The surface covered by this antibody Fv was a patch of short strands and loops on a polymer-forming protein from Celeribacter. It mixed hydrophobic side chains, mostly leucine, isoleucine and valine, with glycines and a few polar or charged residues.

Target sequence: MINLRRVMDEDRVFSESGSYDGLIARDAVVQEGVELRLQGVVGGNLVVKRGALVYLDATVGGAIRNEGGRILPVRVLEAPFLESA

Starting antibody: VH: DVQLQESGPSLVKPSQTLSLTCSVTGDPSSYDTWSWIRKFPGNRLEYMGYVYDEEYFYYNPSLKSRISITRDTSKNQYYLDLNSVTTEDTATYYCANYDGEYWGQGTLVTVSA VL: DIVLTQSPATLSVTPGNSVSLSCRASQSVSLKLHWYQQKSHESPRLLIKAVFLKASGIPSRFSGSGSGTDFTLSINSVETEDFGMYFCQQTREYPTTFGGGTKLEIK

The two are predicted to dock like this:
Amino acid sequence: MINLRRVMDEDRVFSESGSYDGLIARDAVVQEGVELRLQGVVGGNLVVKRGALVYLDATVGGAIRNEGGRILPVRVLEAPFLESA
Amino acid sequence: DVQLQESGPSLVKPSQTLSLTCSVTGDPSSYDTWSWIRKFPGNRLEYMGYVYDEEYFYYNPSLKSRISITRDTSKNQYYLDLNSVTTEDTATYYCANYDGEYWGQGTLVTVSA
Amino acid sequence: DIVLTQSPATLSVTPGNSVSLSCRASQSVSLKLHWYQQKSHESPRLLIKAVFLKASGIPSRFSGSGSGTDFTLSINSVETEDFGMYFCQQTREYPTTFGGGTKLEIK
């Protein structure tokens, strides 16, 4: 569902908790303490600051740099918890 | 960076359990989800599943009653167990990281009486 | 399951010429479509993520395009090291699936 004509050629900084399902042409930064459900595509690096929590179902073109947060793949969250035990 | 190596038997008899180990060396990524994929004769690839930890994992429904994928974090090792194998399980087995950026060299497992 | 159909099954090309490989999904996979190369006796190598993002170290002659159900891998000026198998993969939903492959061979 991503409209490529709406791609902005800039880094994106997430300063508020929430969800994002779009195309980020460059880097994405998730600020301290932010809880983010991230879908779509990050063209550059994903940087996750201290205390941040990212539910990651985005494709990241560059590196994933965890600077003291948590990154949980969304596909992991789709698995039934009790069936694994 | 990261290197993966599959190990285990190359020949397994029908009805037995196929057990493989993936050993990971180098500097792992910032999150730690590892997959098993197999390639059948005839170039058909099948995604078998992944493990993140004891709580979060996935098994392909076509294998769900027969497959177990586990990890030993202290050894950086990831394991595949496939129960009750048949000749249709003959394939080259690969371990790979979640994003598919790193793959082992693959190990051919033949299921034969 | 989402079926990925790759065509052609075999593509013969003289080095220096350009080619396009097709991958079609049985239902929309949005941009969750990836491309791998596999040479004889080697492991798959990730080329393209999310339709158009080149993986690390992938030469500029490789590019991807498409969206939804119709996707293309393009190789401009094929080099001799490019011969081998090419697979598409969708990660939109489980089970994640692969196409049947296209063999790129020397003419």
């Amino acid at each position: 569902m991503i409209n490529l004509r709406r791609v902005m050629d800039e880094d994106r900084v997430f300063s508020e908790s929430g969800s994002y399902d779009g195309l980020i042409a460059r880097d994405a930064v998730v600020q301290e303490g932010v809880e983010l459900r991230l879908q779509g595509v990050v063209g550059g690096n994903l940087v996750v600051k201290r205390g941040a929590l990212v539910y990651l179902d985005a494709t990241v073109g560059g590196a994933i740099r965890n600077e003291g947060g948590r990154i949980l793949p969304v596909r992991v969250l789709e698995a039934p918890f009790l069936e694994s035990a | 960076d990261v290197q993966l190596q599959e190990s285990g038997p190359s020949l397994v008899k029908p009805s037995q359990t196929l057990s493989l180990t993936c050993s990971v060396t180098g500097d792992p990524s910032s999150y730690d989800t590892w997959s098993w994929i197999r390639k059948f004769p005839g170039n058909r690839l099948e995604y078998m599943g992944y493990v993140y930890d004891e709580e979060y994992f996935y098994y392909n429904p076509s294998l769900k009653s027969r497959i177990s994928i586990t990890r030993d974090t202290s050894k950086n090792q990831y394991y595949l167990d496939l129960n009750s194998v048949t000749t249709e399980d003959t394939a080259t087995y690969y371990c790979a990281n979640y994003d598919g950026e790193y793959w082992g060299q693959g190990t051919l497992v033949t299921v034969s009486a | 399951d989402i079926v990925l159909t790759q065509s052609p099954a075999t593509l013969s090309v003289t080095p220096g010429n350009s080619v396009s490989l097709s991958c079609r999904a049985s239902q929309s996979v949005s941009l969750k479509l990836h491309w791998y190369q596999q040479k004889s006796h080697e492991s798959p190598r990730l080329l393209i993520k999310a339709v158009f993002l080149k993986a690390s170290g992938i030469p500029s002659r490789f590019s991807g395009s498409g969206s939804g159900t119709d996707f293309t891998l393009s190789i401009n000026s094929v080099e001799t090291e490019d011969f081998g198998m090419y697979f598409c993969q969708q990660t939109r939903e489980y089970p994640t699936t692969f196409g049947g492959g296209t063999k790129l061979e020397i003419k």

Residues are numbered sequentially along each chain, without a standard antibody scheme. All structures and outcomes came from computational predictions of the interface, and none was confirmed by experiment. Each trial was compared with the baseline, the best design up to that point.

## Trial 1: Heavy-chain 52 and 54

The first trial put valine in place of heavy-chain Tyr52 and glutamine in place of Glu54, both in CDR-H2. The starting antibody had no reliable pose, so neither residue had known contacts. Predicted affinity decreased. The variant could not be placed reliably either, leaving the result unexplained.

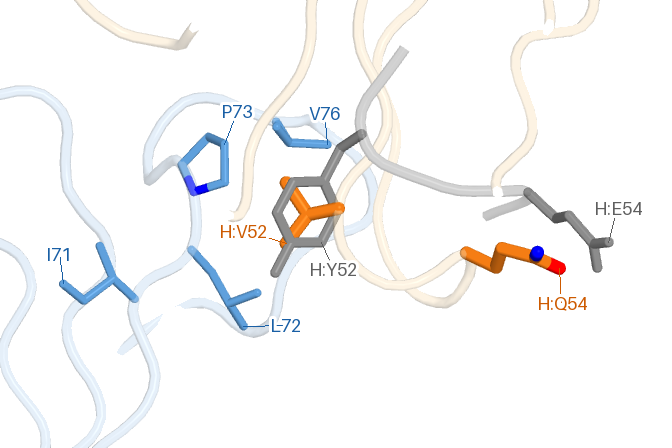
Valine in place of heavy-chain Tyr52 and glutamine in place of Glu54, with old side chains gray, new ones orange, and target Ile71, Leu72, Pro73 and Val76 blue. In every panel, a dashed line is a polar contact in that particular model; the description keeps to bonds found in a majority of the models.

## Trial 2: Light-chain 30 and 52

The light chain received threonine in place of Ser30 in CDR-L1 and histidine in place of Phe52 in CDR-L2, neither with established partners. The pair decreased predicted affinity, and the pose remained too uncertain to suggest why.

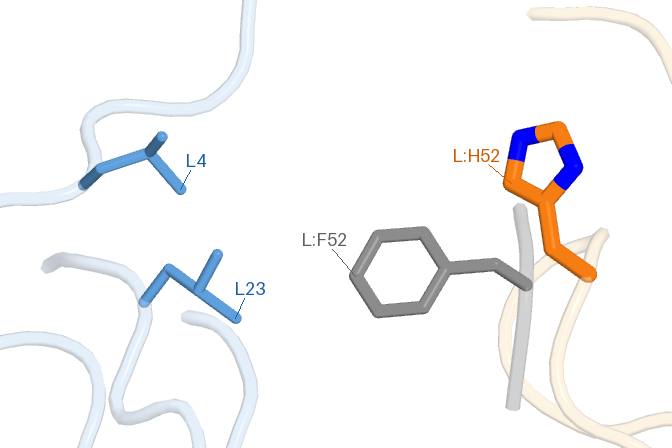
Histidine in place of light-chain Phe52, with target Leu4 and Leu23.

## Trial 3: Heavy-chain 30, light-chain 31 and 94

This trial combined lysine in place of heavy-chain Ser30 (CDR-H1), proline in place of light-chain Leu31 (CDR-L1) and phenylalanine in place of light-chain Tyr94 (CDR-L3). Their original contacts were unknown. Predicted affinity decreased, again without a structure dependable enough to interpret.

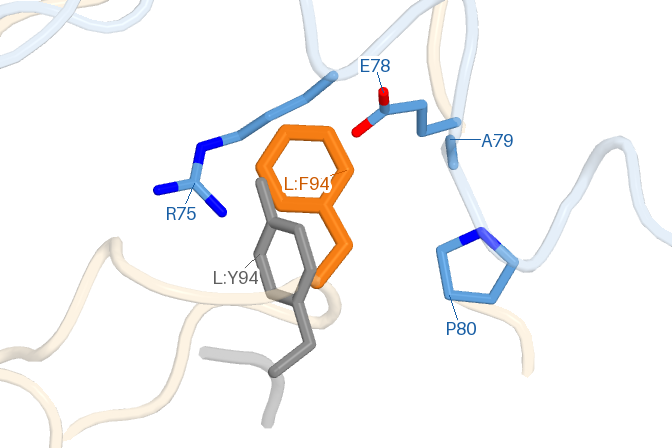
Phenylalanine in place of light-chain Tyr94, with target Arg75, Glu78, Ala79 and Pro80.

## Trial 4: Heavy-chain 99, light-chain 94

Glutamine went in place of heavy-chain Asp99 in CDR-H3, and arginine in place of light-chain Tyr94, both without known contacts. Predicted affinity increased, and this design became the baseline.

A defined pose emerged, with the arginine against target Glu78 and the glutamine grazing target Ala58 and Ile64. Removing a negative charge and adding a positive one may have suited the target's acidic residues, though neither replacement was tested alone.

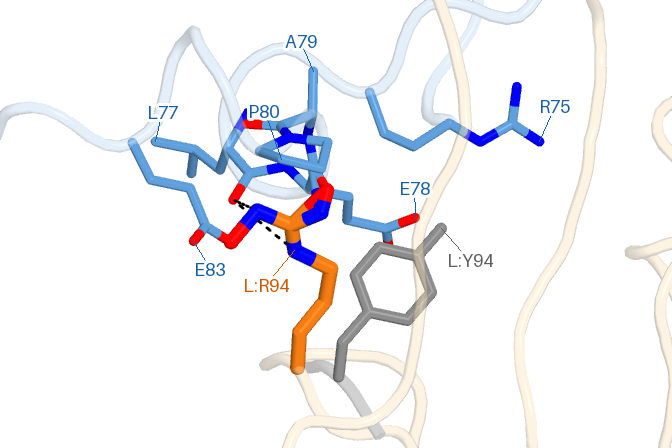
Arginine in place of light-chain Tyr94, with target Arg75, Glu78 and Glu83.

## Trial 5: Heavy-chain 31 and 98

The heavy chain took arginine in place of Tyr31, a CDR-H1 residue resting on target Ile64 and Ile71, and glycine in place of Tyr98, a CDR-H3 residue with no consistent partner. Predicted affinity decreased sharply, and the pose became uncertain. A charge probably suited the isoleucines poorly, and glycine may also have loosened CDR-H3.

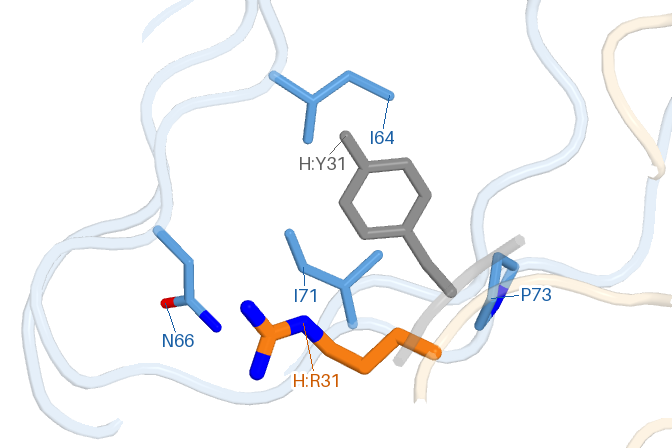
Arginine in place of heavy-chain Tyr31, with target Ile64, Asn66, Ile71 and Pro73.

## Trial 6: Heavy-chain 56, light-chain 31

Alanine was tried in place of heavy-chain Tyr56, which reached from CDR-H2 to target Val74, along with histidine in place of light-chain Leu31, which met target Ile2 and Val41. Predicted affinity decreased. No trustworthy pose remained, but either replacement could have weakened hydrophobic packing.

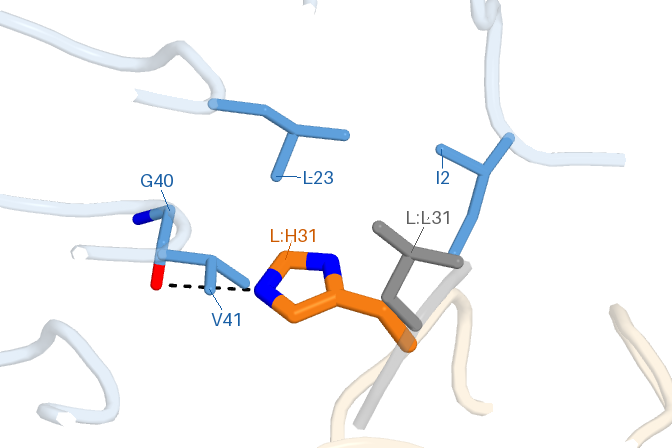
Histidine in place of light-chain Leu31, with target Ile2, Leu23, Gly40 and Val41.

## Trial 7: Heavy-chain 57, light-chain 31

Next came tryptophan in place of heavy-chain Phe57, a CDR-H2 residue brushing target Ala79, and glycine in place of light-chain Leu31, the partner of target Ile2 and Val41. The result was a large decrease in predicted affinity and an unresolved pose. Losing the leucine side chain was a plausible cause, as was the tryptophan's bulk.

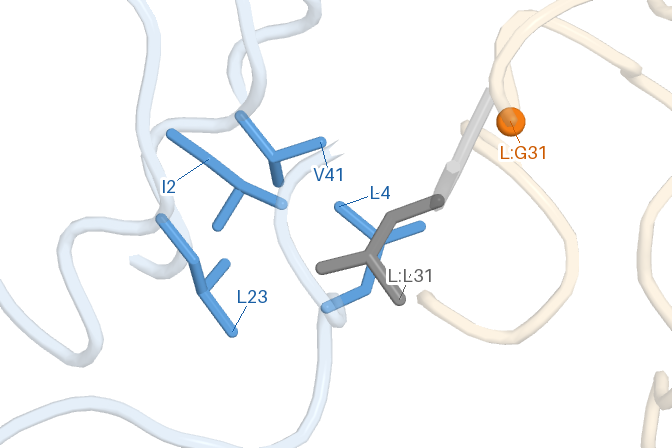
Glycine in place of light-chain Leu31, with target Ile2, Leu4, Leu23 and Val41.

## Trial 8: Heavy-chain 57, light-chain 92

Tyrosine in place of heavy-chain Phe57, near target Ala79, was paired with serine in place of light-chain Arg92, whose side chain formed a salt bridge from CDR-L3 to target Asp21. Predicted affinity was about the same, and the baseline stayed.

The tyrosine found no lasting partner, and the serine only skimmed target Arg75. In a shifted pose, light-chain Lys32 left target Gly40 and paired with target Asp57, while heavy-chain Tyr50 and Gln99 gained packing. These contacts may have offset the lost bridge.

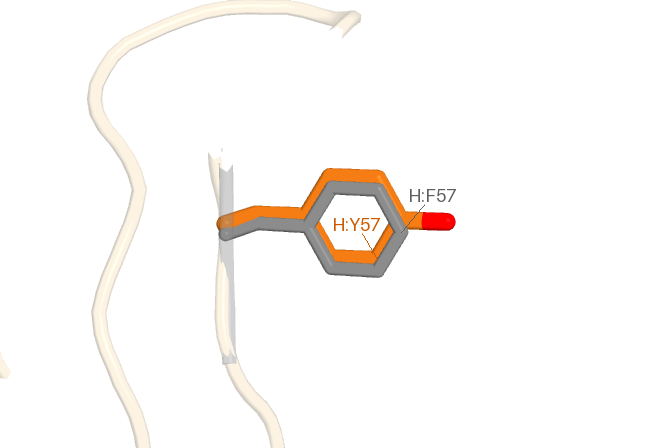
Tyrosine in place of heavy-chain Phe57, with the old binder laid onto the new pose and no target residue close enough to draw.

## Trial 9: Heavy-chain 31, light-chain 53

This trial put phenylalanine in place of heavy-chain Tyr31, which lay on target Ile64 and Ile71, and serine in place of light-chain Leu53, a CDR-L2 residue covering target Gly43. Predicted affinity decreased steeply, and the antibody lost its defined placement. Phenylalanine kept the ring whereas serine gave up hydrophobic bulk, making the serine the likelier, though unproven, cause.

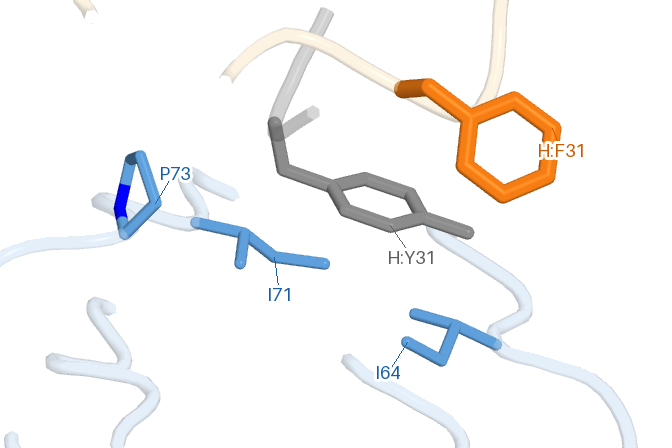
Phenylalanine in place of heavy-chain Tyr31, with the variant laid onto the earlier pose beside target Ile64, Ile71 and Pro73.

## Trial 10: Heavy-chain 29, 30 and 33

CDR-H1 received aspartate in place of both heavy-chain Ser29 and Ser30, and valine in place of Thr33. The serines had no stable contacts, while the threonine leaned on target Pro73. Predicted affinity increased greatly, and all three replacements entered the baseline.

The pose shifted. Heavy-chain Asp30 made a backbone-to-backbone hydrogen bond with target Ile64, lay against Arg65 and Asn66, and hydrogen-bonded to the Asn66 backbone. Heavy-chain Asp29 only grazed target Ile64, and Val33 kept the proline contact. Heavy-chain Tyr31 gained target Leu56 and Leu72, although heavy-chain Tyr56 left target Val74. Seating the loop along a target strand probably helped, but no single replacement could be credited.

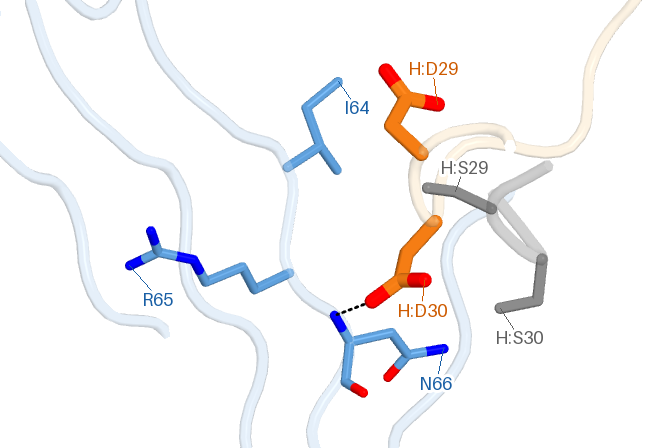
Aspartate in place of heavy-chain Ser29 and Ser30, with the old binder laid onto the new pose beside target Ile64, Arg65 and Asn66.

## Trial 11: Heavy-chain 29, 31 and 99

The heavy chain took asparagine in place of Asp29, phenylalanine in place of Tyr31 and tryptophan in place of Gln99. The aspartate had brushed target Ile64, the tyrosine had bonded to the target's Leu56 backbone amid hydrophobic residues, and the glutamine had bonded to its backbone at Ala58 and Val60. A large decrease in predicted affinity followed.

The asparagine gained a hydrogen bond to target Ile64, and both new rings packed against the target. However, the tyrosine and glutamine bonds vanished, as did one between heavy-chain Tyr98 and target Asp57. Tryptophan may have covered polar backbone groups without satisfying them.

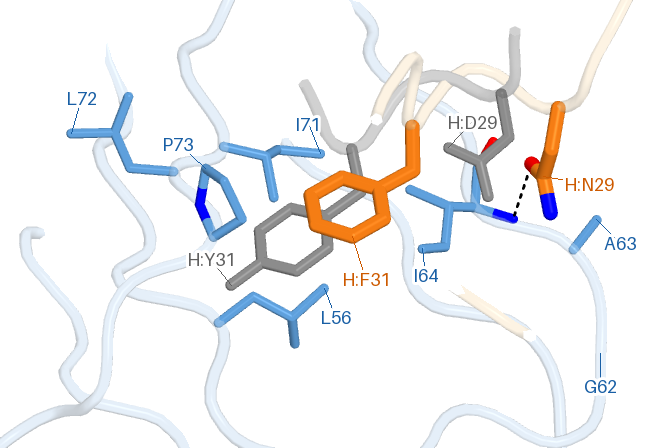
Phenylalanine in place of heavy-chain Tyr31 and asparagine in place of Asp29, with target Leu56, Ile64, Ile71 and Pro73.

## Trial 12: Heavy-chain 29, 30 and 54

Glutamate went in place of heavy-chain Asp29, asparagine in place of Asp30 and arginine in place of Glu54. Only Asp30 had been firmly engaged, along target Ile64 to Asn66. Predicted affinity decreased markedly.

The pose moved, leaving the glutamate with glancing contacts and the other two with nothing steady. Heavy-chain Tyr31 and Tyr50 also lost hydrogen bonds to the target backbone. Undoing the backbone pairing at target Ile64 likely outweighed contacts gained elsewhere.

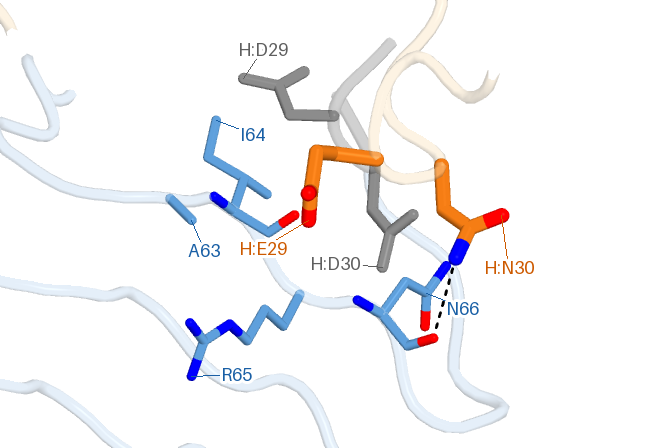
Asparagine in place of heavy-chain Asp30 and glutamate in place of Asp29, with target Ala63 through Asn66.

## Trial 13: Light-chain 55 and 96

The light chain received valine in place of Ala55 in CDR-L2 and tryptophan in place of Thr96 in CDR-L3. Neither old residue had consistently touched the target. Predicted affinity increased, and both replacements were carried forward.

The valine remained unengaged, and the tryptophan just reached target Asp57. Light-chain Lys32 gained packing with target Thr59, while heavy-chain Tyr98 and Gln99 lost contacts. These changes did not clearly explain the gain.

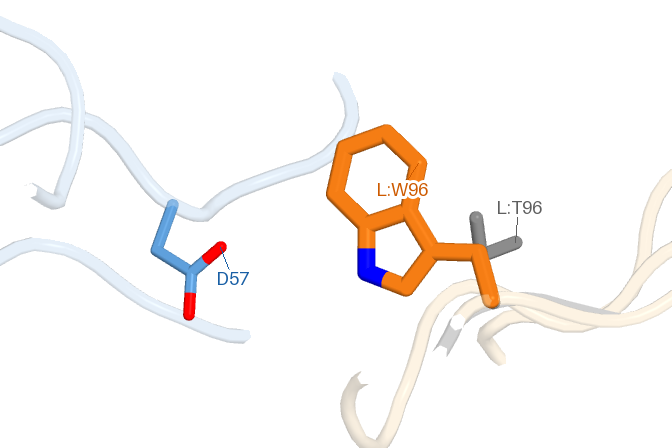
Tryptophan in place of light-chain Thr96, with target Asp57.

## Trial 14: Heavy-chain 50, 52 and 57

CDR-H2 took leucine in place of heavy-chain Tyr50, serine in place of Tyr52 and tryptophan in place of Phe57. Both tyrosines had pressed on target Pro73, the first also bonding to the Val74 backbone and the second meeting Leu72. The phenylalanine had skimmed target Val74 to Val76. Predicted affinity decreased sharply.

Only the serine kept a contact, with target Pro73, and heavy-chain Glu55 lost its salt bridge to target Arg75. Aromatic rings pack well against proline, so removing both tyrosines probably hurt.

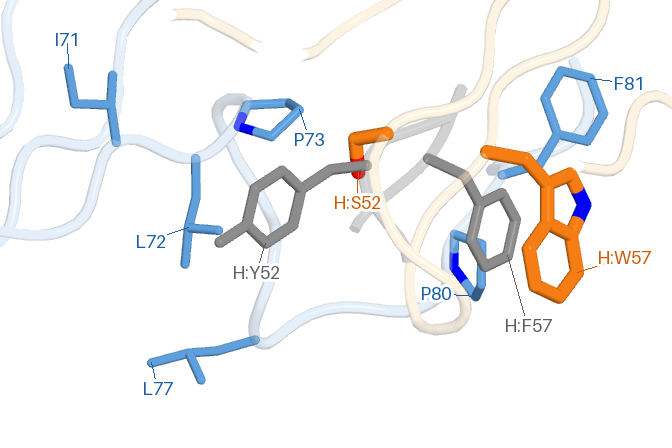
Tryptophan in place of heavy-chain Phe57 and serine in place of Tyr52, with target Leu72, Pro73, Leu77 and Phe81.

## Trial 15: Heavy-chain 56, light-chain 53

Glycine was put in place of heavy-chain Tyr56, which now spanned target Tyr55, Leu72, Pro73 and Arg75, and valine in place of light-chain Leu53, over target Gly43. The decrease in predicted affinity was large. The glycine scarcely reached target Pro73 and Arg75, and the valine met target Gly61 instead. The missing ring, the shorter aliphatic side chain or both may have been responsible.

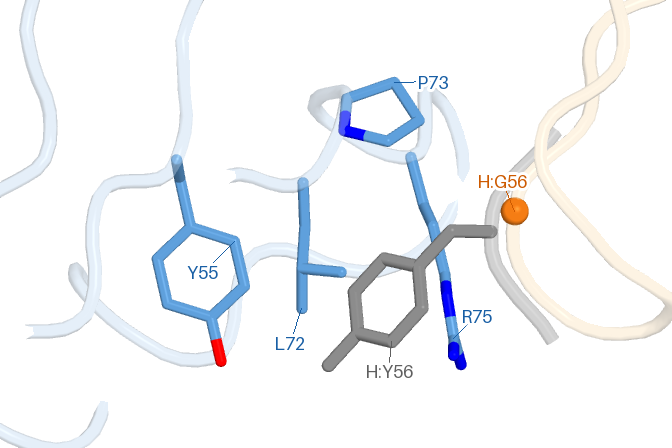
Glycine in place of heavy-chain Tyr56, with target Tyr55, Leu72, Pro73 and Arg75.

## Trial 16: Heavy-chain 31, light-chain 94

Phenylalanine in place of heavy-chain Tyr31, hydrogen-bonded to target Leu56, accompanied tyrosine in place of light-chain Arg94, which now formed a salt bridge with target Asp57 and touched Val74. Predicted affinity hardly changed, so neither was kept.

The phenylalanine preserved the hydrophobic contacts without the hydrogen bond, suggesting that the ring mattered more than the hydroxyl. The new tyrosine lay on target Val74 and Val76, perhaps compensating for the lost bridge.

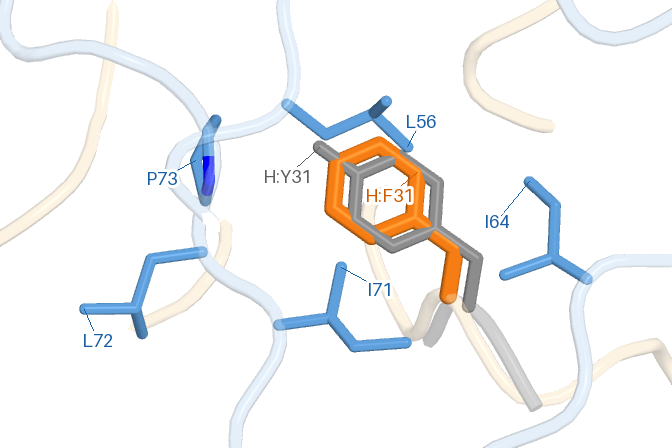
Phenylalanine in place of heavy-chain Tyr31, with target Leu56, Ile64 and Ile71 through Pro73.

## Trial 17: Heavy-chain 31 and 99

Phenylalanine again went in place of heavy-chain Tyr31 in its hydrophobic cluster, now with threonine in place of heavy-chain Gln99, which bonded to the target's Val60 backbone. Predicted affinity held about level, and the baseline stood. The ring kept its packing, while the threonine only brushed target Ile64. The glutamine's bond thus seemed dispensable, hinting that tryptophan's bulk had mattered in trial 11.

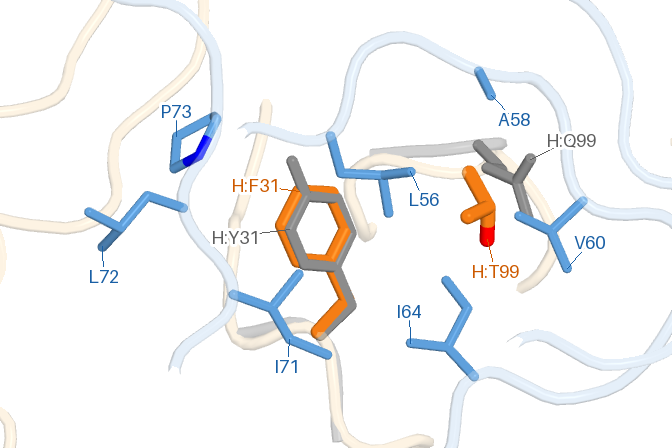
Phenylalanine in place of heavy-chain Tyr31 and threonine in place of Gln99, with target Leu56, Ala58, Val60 and Ile64.

## Trial 18: Heavy-chain 30 and 98

The heavy chain received glycine in place of Asp30, which ran along target Ile64 to Asn66, and serine in place of Tyr98, which lightly touched target Leu56 and Asp57. Predicted affinity was essentially unchanged, and the baseline was retained.

The serine made no steady contact. The glycine lost target Arg65 and Asn66 but kept the backbone bond with Ile64, suggesting that this pairing counted for more than the side chain. Contacts regained by heavy-chain Gln99 may also have compensated.

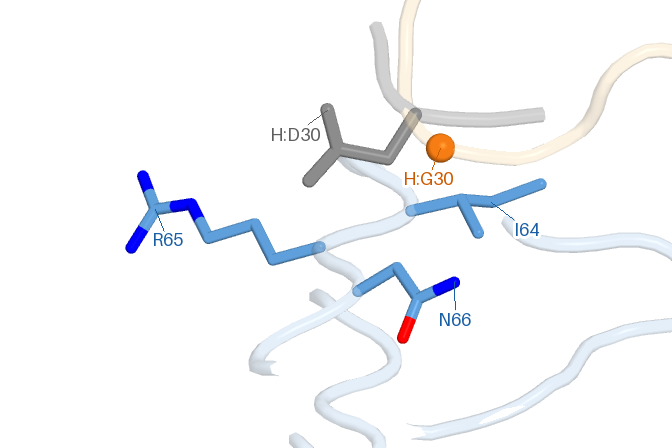
Glycine in place of heavy-chain Asp30, with target Ile64, Arg65 and Asn66.

## What the predictions favored

The best design came from trial 13, with a confidently modelled interface and far higher predicted affinity than the start. It carried heavy-chain Asp29, Asp30, Val33 and Gln99, and light-chain Val55, Arg94 and Trp96.

Final antibody: VH: DVQLQESGPSLVKPSQTLSLTCSVTGDPDDYDVWSWIRKFPGNRLEYMGYVYDEEYFYYNPSLKSRISITRDTSKNQYYLDLNSVTTEDTATYYCANYQGEYWGQGTLVTVSA VL: DIVLTQSPATLSVTPGNSVSLSCRASQSVSLKLHWYQQKSHESPRLLIKAVFLKVSGIPSRFSGSGSGTDFTLSINSVETEDFGMYFCQQTRERPWTFGGGTKLEIK

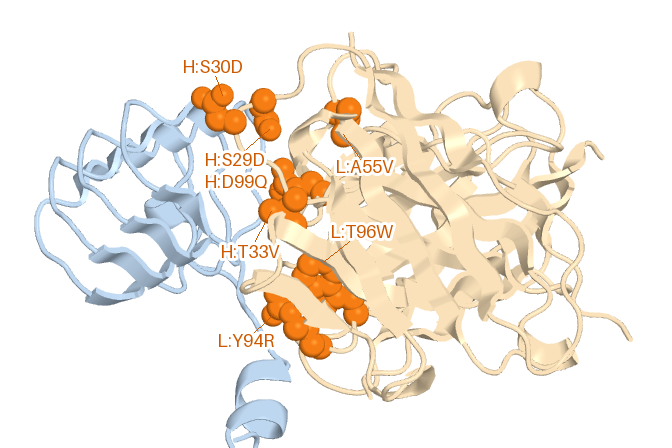
The whole final complex, with the target pale blue, the binder pale orange and side chains that differ from the start as orange spheres.

The predictions favored aromatic rings over the target's hydrophobic patch: tyrosine or phenylalanine at heavy-chain 31 against target Leu56, Ile64 and Ile71, and tyrosines at heavy-chain 50, 52 and 56 around target Pro73. They also favored backbone pairing between heavy-chain 30 and target Ile64, which aspartate or glycine supplied, and a modest polar residue at heavy-chain 99. Leucines at light-chain 31 and 53 covered target Leu23 and Gly43. Heavy-chain Glu55 and light-chain Arg92 and Arg94 formed salt bridges with target Arg75, Asp21 and Asp57 respectively, although each arginine appeared replaceable.

Because replacements came in groups, the warnings remained inferences. The predictions argued against a positive charge at heavy-chain 31, a bulky ring at heavy-chain 99, shrinking those CDR-H2 tyrosines, replacing those light-chain leucines, and any change that pulled CDR-H1 off the target strand.